# Changing a minibinder against a HicA family toxin

The target is a type II toxin-antitoxin system HicA family toxin from Limisphaerales.

Target sequence: MPRPHKADDVFRILREHDARFMIFTNRGKGSHRMVFHPDVQGQRRSFPLPYHRGREIQRGLLKALIRRFDLPANLFD

Starting binder: GKIDKKDADELIKKAKKLPGLEFFEGTGIYIPPDVEDKKTLNAIKKIIEESKFRIALVSRQVEDGKESYFLVLEPK

Computed backbone of the complex, before any changes:
């Protein structure tokens, strides 16, 4: 079961797991961060993650990140 | 060449006129899955081709039968 995490903790956990993760900041008004990895089973993958300082990422979004990047099921436990 | 801020700003200014795109630092462009308009896809391709940039990286996802892309550009 994923534990609660704020977006910046998620980014830290991802990069600790795999240093090839890149996080792109939205230009201007947007409130997303683009999570990018150059090689998920030979494919480039990206995921636009909502970024709201002080708010925790919903568990459904954490599970979607795990699926998009083929991450360990317990990465956010 | 190095990234010229004026060139990057010019590209983004033109591309922002297209509906539905999202823009990211490092000259990143997200084309979400709800942008199915072939005119918009062709327009962004033409804007990039006419710019001083080329596509360095592409990620492509298919969700609910629709495609989305994240493009990272670099100077030509």
């Amino acid at each position: 079961m994923p534990r609660p995490h704020k977006a910046d903790d998620v980014f830290r956990i991802l990069r600790e797991h795999d240093a090839r993760f890149m996080i792109f900041t939205n230009r201007g008004k947007g409130s997303h961060r683009m999570v990018f990895h150059p090689d998920v089973q030979g494919q480039r993958r990206s995921f636009p993650l909502p970024y709201h300082r002080g708010r925790e990422i919903q568990r459904g979004l954490l599970k979607a990140l795990i699926r998009r990047f083929d991450l360990p099921a317990n990465l956010f436990d | 060449g190095k990234i010229d801020k004026k060139d990057a700003d010019e590209l983004i200014k033109k591309a922002k006129k297209l509906p539905g795109l999202e823009f990211f630092e490092g000259t990143g462009i997200y084309i979400p899955p709800d942008v199915e308009d072939k005119k918009t896809l062709n327009a962004i391709k033409k804007i990039i081709e006419e710019s001083k940039f080329r596509i360095a990286l592409v990620s492509r996802q298919v969700e609910d039968g629709k495609e989305s892309y994240f493009l990272v550009l670099e100077p030509k």

All structures and effects on binding described here are computed predictions, not measurements.

## 1. E25S and Y30I

Binder E25, in strand 1, pairs its backbone with target T25 and rests against T25 and R27. Binder Y30, in strand 2, touches target M34 and P48. The predicted verdict is strongly destabilizing for binding, so the starting design remains the incumbent.

The variant has no reliable pose. Both side chains shrink, which may strip away too much contact surface, but their effects cannot be separated.

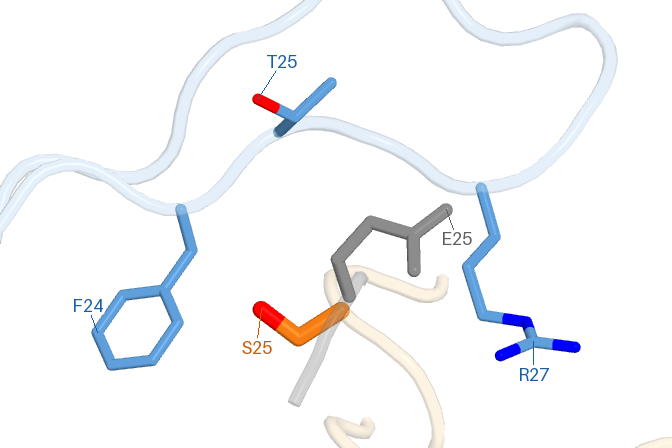
E25S laid onto the earlier design's pose near target F24, T25 and R27, with the old side chain gray, the new one orange and target residues blue. Throughout, dashed lines are the polar contacts of just the one model drawn; only those that persist from model to model count as bonds in the text.

## 2. F23D and F24Y

Both sit in binder strand 1. F23 lies against target R27 and shares a backbone hydrogen bond with it, while binder F24 nestles among target F24, T25, N26, H32, R33 and M34. The variant's predicted affinity is far below the incumbent's, and it is dropped.

No dependable complex emerges. Aspartate might seem a natural partner for arginine, but it cannot offer a ring's broad face. That is a possible cost, though this pair alone cannot assign blame.

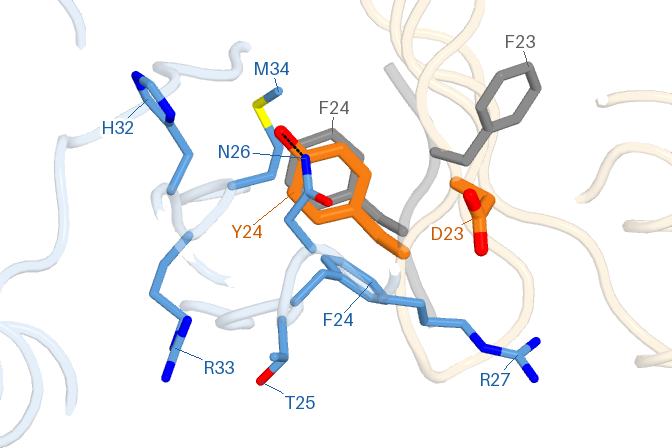
F24Y and F23D with target F24 through R27 and H32 through M34.

## 3. V58W

Binder V58, in strand 3, only grazes target R44. Applied to this binder, V58W is predicted to be about neutral for binding, and the incumbent stays.

Tryptophan also just brushes R44, while binder E25 gains a hydrogen bond to target T25. The side chain probably points away from the interface, where extra bulk buys nothing.

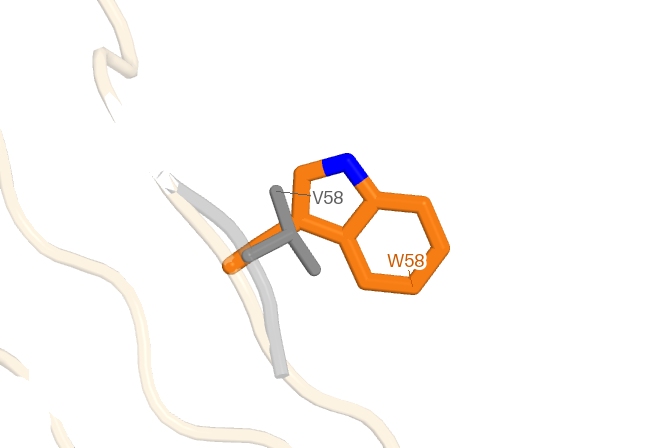
V58W, with no target residue close enough to draw.

## 4. I12K and F24W

Binder I12, in helix 1, leans on target R27, and binder F24 occupies the patch around target F24 and M34. Checked in silico, the pair looks like a major downgrade and is discarded.

The model cannot place this variant confidently. Lysine would bring positive charge near R27, and tryptophan may be too large for the patch. Either could be responsible.

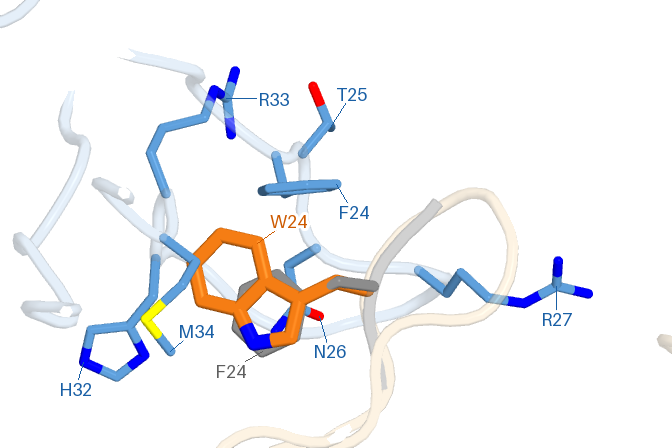
F24W laid onto the earlier design's pose, with target F24 through R27 and H32 through M34.

## 5. F23L and R60N

Binder F23 contacts target R27, while binder R60, in strand 3, scarcely reaches target R44. The computed verdict is strongly destabilizing for binding, so neither change is kept.

The pose is uncertain. Leucine is hydrophobic but lacks a flat face to lay against arginine. That makes F23L the likelier culprit, although R60N could disturb the binder's own sheet.

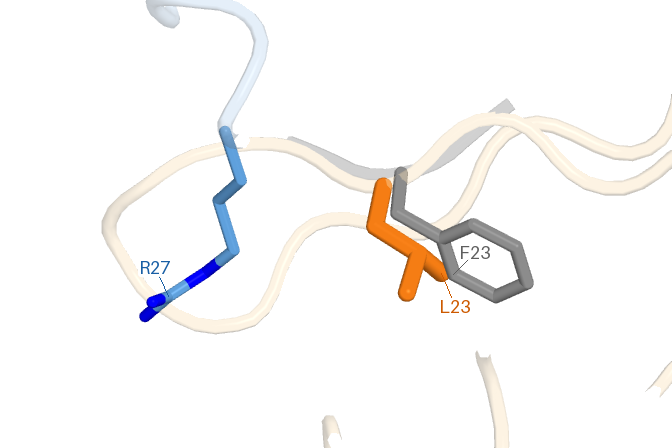
F23L beside target R27.

## 6. F70H

Binder F70, in strand 4, sits against target F24, M34 and S46. With histidine there, predicted affinity falls far below the incumbent's, and phenylalanine stays.

H70 keeps M34 and hydrogen-bonds to S46, but leaves target F24. New hydrogen bonds also join binder E25 to target T25 and binder S59 to the target S46 backbone, and binder Y30 reaches target H32. Meanwhile binder F23, L57 and S59 lose their packing on target R27, F36 and R44, respectively. Polar gains apparently cannot repay the loosening of a hydrophobic center.

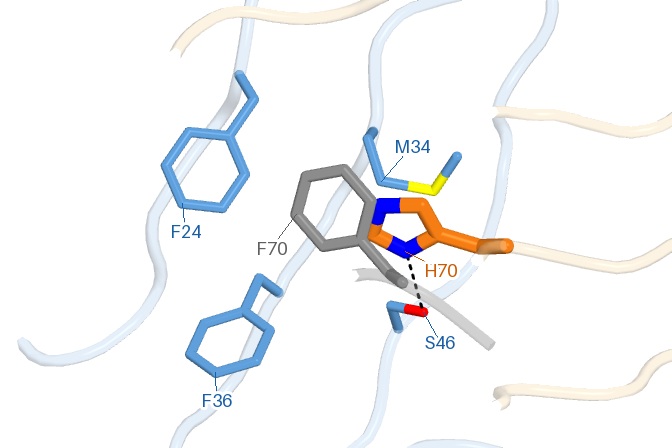
F70H among target F24, M34, F36 and S46.

## 7. F23Y

Binder F23 meets target R27 through both packing and a backbone hydrogen bond. F23Y is predicted to be detrimental to binding and is not carried forward.

Y23 retains the backbone bond but loses the packing. The hydroxyl may push the ring out of position, suggesting that aromatic character alone is not enough here.

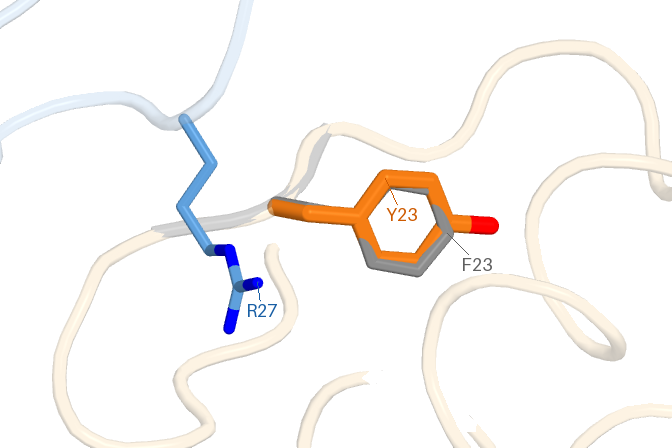
F23Y beside target R27.

## 8. F24Y

Binder F24, which touches target F24, T25, N26, H32, R33 and M34, now changes alone. In silico, F24Y looks like an upgrade, and this variant becomes the incumbent.

Y24 keeps those neighbors except H32, and binder E22 also loses its hydrogen bond to target H32. The contacts do not explain the gain, though a hydroxyl may suit the patch's polar rim. The result points to F23D as the trouble in variant 2.

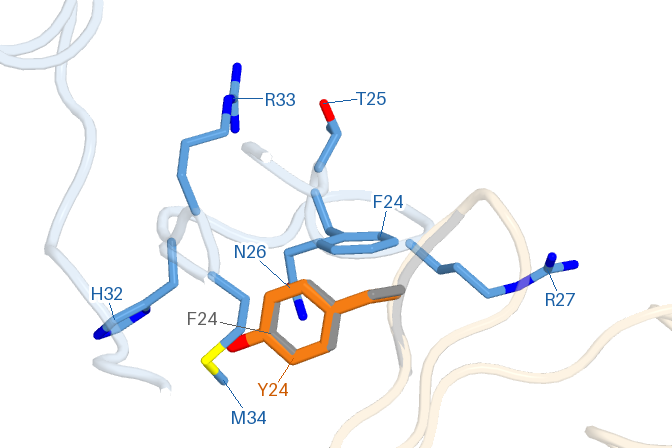
F24Y with target F24 through R27 and H32 through M34.

## 9. Q61W

Binder Q61, in strand 3, hydrogen-bonds to target S46, including its backbone, and rests against S46 and R68. The predicted verdict is strongly destabilizing for binding, and the incumbent stands.

No convincing pose is found. A large, rigid ring probably cannot reproduce glutamine's hydrogen bonds in this polar corner.

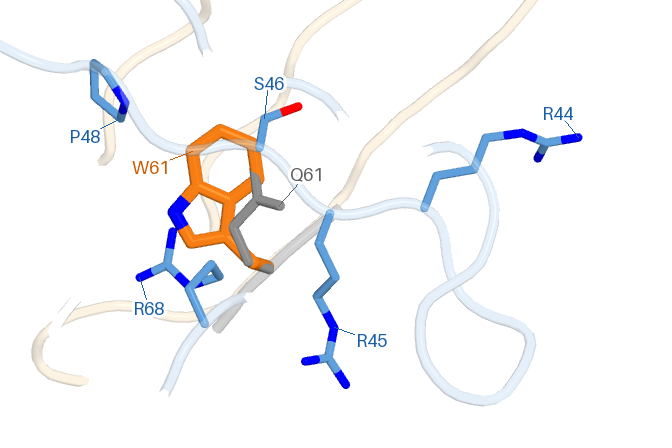
Q61W near target R44, R45, S46, P48 and R68.

## 10. G26P and Q61E

Binder G26 is a loop residue with no consistent target contact, and binder Q61 engages target S46 and R68. The variant's predicted affinity is higher than the incumbent's, so both changes are carried forward.

E61 lies against target R45 and R68, forms salt bridges with both, and keeps the bond to the S46 backbone. P26 settles on target F24, and binder V72 gains target F36. In exchange, binder E25 loses a salt bridge to target R27, and binder Y30 and F70 leave target P48 and S46, respectively. An acid between arginines makes chemical sense, but proline may also help by adding surface and stiffening the loop, so neither gets sole credit.

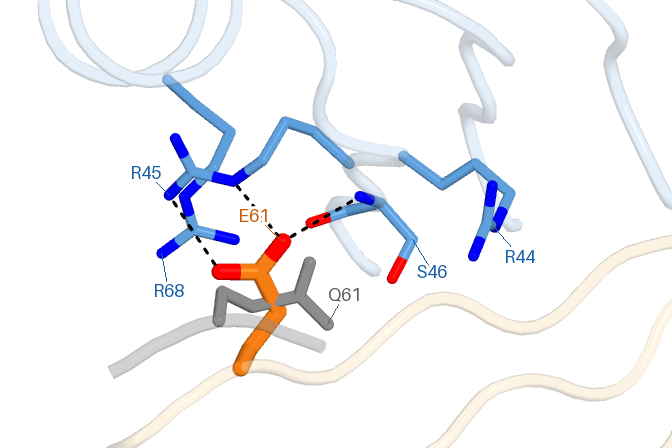
Q61E with target R44, R45, S46 and R68.

## 11. L57M and E61K

Binder L57, in strand 3, contacts target F36 and R44, while binder E61 bridges target R45 and R68. Together, these changes are predicted to be highly detrimental to binding, and both are dropped.

M57 keeps leucine's partners and adds target P38, and binder S59 gains a bond to the target S46 backbone. K61 merely rests on R68, without the salt bridges or hydrogen bond. The charge reversal is the likely cause, leaving methionine's own effect unknown.

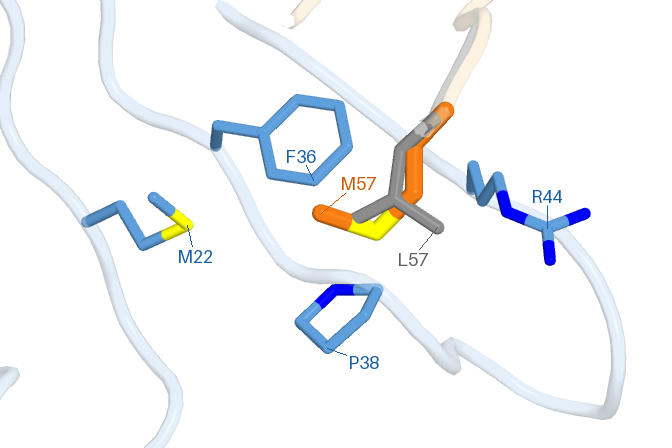
L57M with target M22, F36, P38 and R44.

## 12. D37S

Binder D37 lies in a loop and has no lasting contact with the target. Checked in silico, D37S looks like a large downgrade, so aspartate stays.

S37 makes no steady contact either, but binder E61 loses its packing on target R45. The contacts say little about why. Aspartate may support the binder's fold or its charge attraction to a basic target.

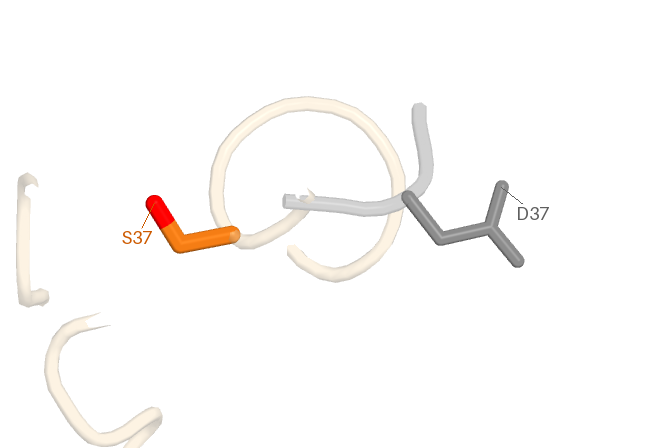
D37S, with the old binder laid onto the new pose and no target residue close enough to draw.

## 13. D4N

Binder D4, in a loop near the N terminus, has no regular target partner. The computed verdict is roughly neutral for binding, and the incumbent is retained.

N4 also stays clear of the target. Removing a negative charge evidently need not matter, so net charge alone is a weak explanation for D37S.

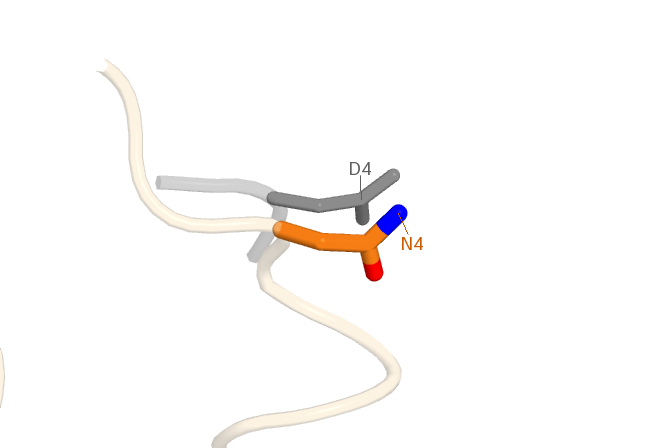
D4N, with no target residue near enough to draw.

## 14. E61R

Binder E61 pairs with target R45 and R68 and bonds to the S46 backbone. The E61R variant's expected affinity is much lower than the incumbent's, and it is set aside.

R61 still touches R68, but now puts like charges together and loses the salt bridges. New hydrogen bonds from binder S59 to the backbone of target R44 and S46 do not compensate. This isolated change supports the inference that the site favors negative over positive charge.

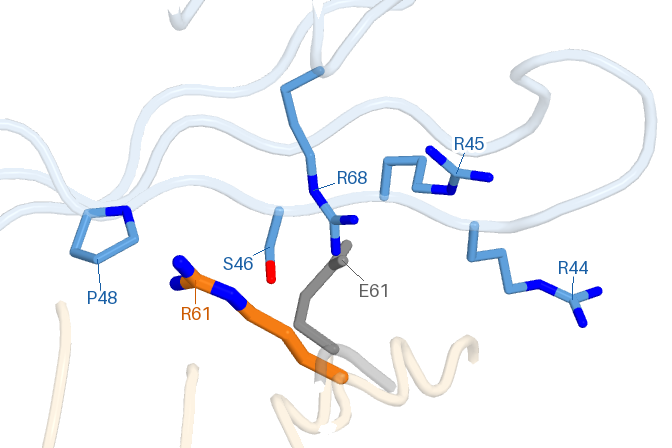
E61R near target R44, R45, S46, P48 and R68.

## 15. E61F and V72I

Binder E61 holds target R45 and R68, and binder V72, in strand 4, touches target F24 and F36. This pair is predicted to be severely detrimental to binding and is not kept.

The model finds no trustworthy arrangement. Phenylalanine cannot form salt bridges, and the result echoes Q61W. Isoleucine might crowd its neighbors, but it cannot be judged separately.

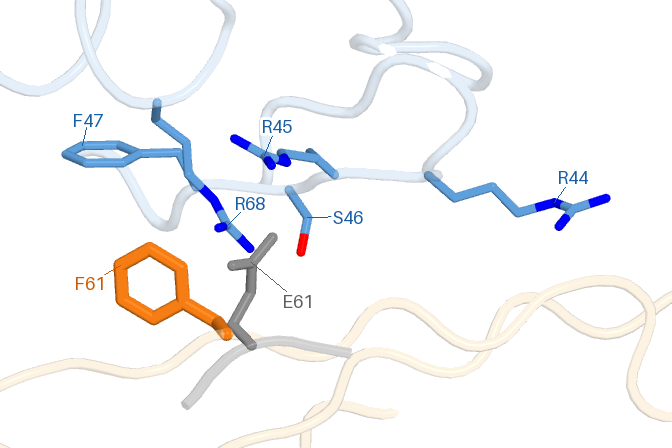
E61F near target R44, R45, S46, F47 and R68.

## 16. V72A

Binder V72 sits against the rings of target F24 and F36. In silico, V72A looks like a steep downgrade, so valine remains.

A72 reaches F24 but not F36, and a new backbone hydrogen bond between binder P26 and target R27 does not make up for it. Trimming the side chain probably leaves a gap in the hydrophobic center.

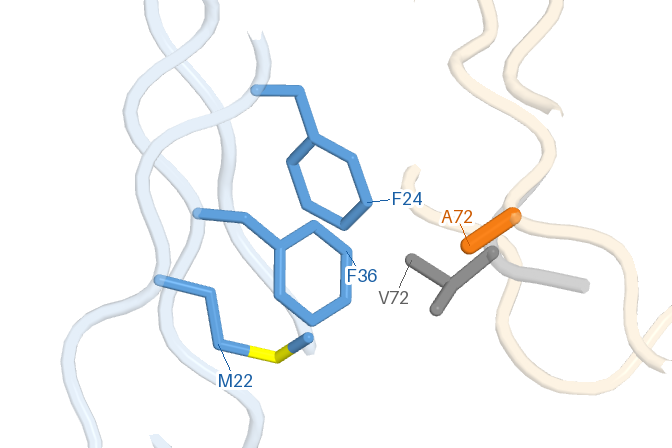
V72A with target M22, F24 and F36.

## 17. T27V and D34G

Binder T27, in strand 2, only skims target F24, and binder D34, in a loop, has no persistent target contact. The predicted verdict is stabilizing for binding, and this variant becomes the incumbent.

V27 still just skims F24 and G34 remains uninvolved, so the contacts offer no explanation. Valine may favor the strand and glycine may ease the turn, but either change could account for the gain.

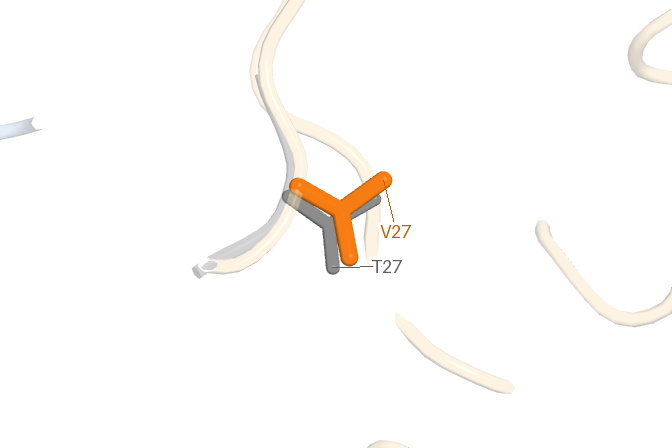
T27V, with no target residue close enough to draw.

## 18. E25Q and E61A

Binder E25 pairs its backbone with target T25 and leans on R27, while binder E61 links target R45, R68 and S46. The variant's predicted affinity is far lower than the incumbent's, and neither change is kept.

Q25 preserves glutamate's contacts, but A61 hardly reaches R68. Binder V58 loses a backbone hydrogen bond to target R44, while binder F70 regains target S46. Losing the salt bridges at 61 is the likeliest cause, though neutralizing E25 may contribute.

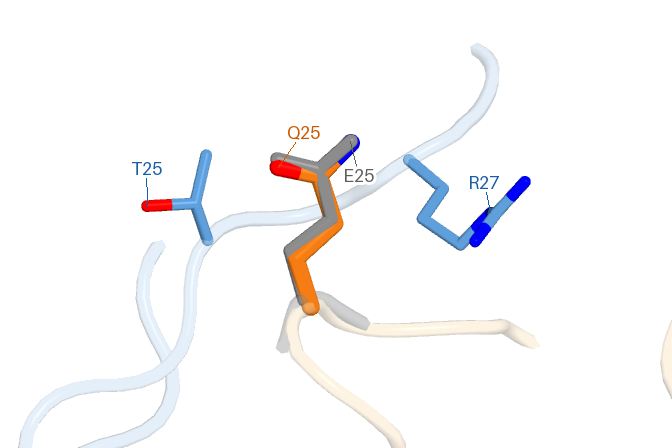
E25Q with target T25 and R27.

## The resulting design

The overall best is variant 17, carrying F24Y, G26P, T27V, D34G and Q61E. It has a confidently modelled interface and is predicted to bind far better than the starting design.

Final binder: GKIDKKDADELIKKAKKLPGLEFYEPVGIYIPPGVEDKKTLNAIKKIIEESKFRIALVSREVEDGKESYFLVLEPK

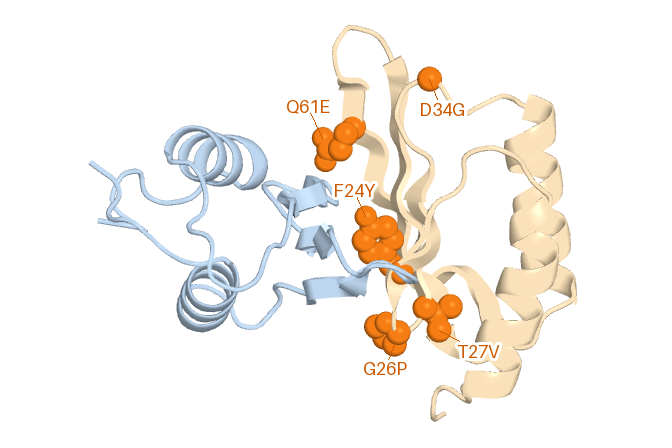
The whole final complex, with the target pale blue, the binder pale orange and side chains that differ from the start as orange spheres.

## What this target wants

The predictions favor a binder strand that pairs with the backbone of target T25 and R27, here through binder E25 and F23. Phenylalanine is preferred at 23, even over tyrosine. Binder I12 and an acidic D9 complete the setting for target R27.

They also favor close hydrophobic packing over target F24, M34 and F36, supplied by binder Y24, P26, Y30, L57, F70 and V72. Tyrosine beats phenylalanine at 24, while 70 appears to need a nonpolar ring and 72 more bulk than alanine.

At target R45 and R68, the predictions favor acids: binder E61 bridges both, and E63 also pairs with R68. Nearby, binder S59 provides a small hydrogen-bonding partner for target S46.

The changes to avoid, going by these predictions, are basic, aromatic or very small residues at binder position 61, and trading central packing for extra hydrogen bonds. Positions with little target contact also deserve care: V58W and D4N are computed to be about neutral, but D37S is costly.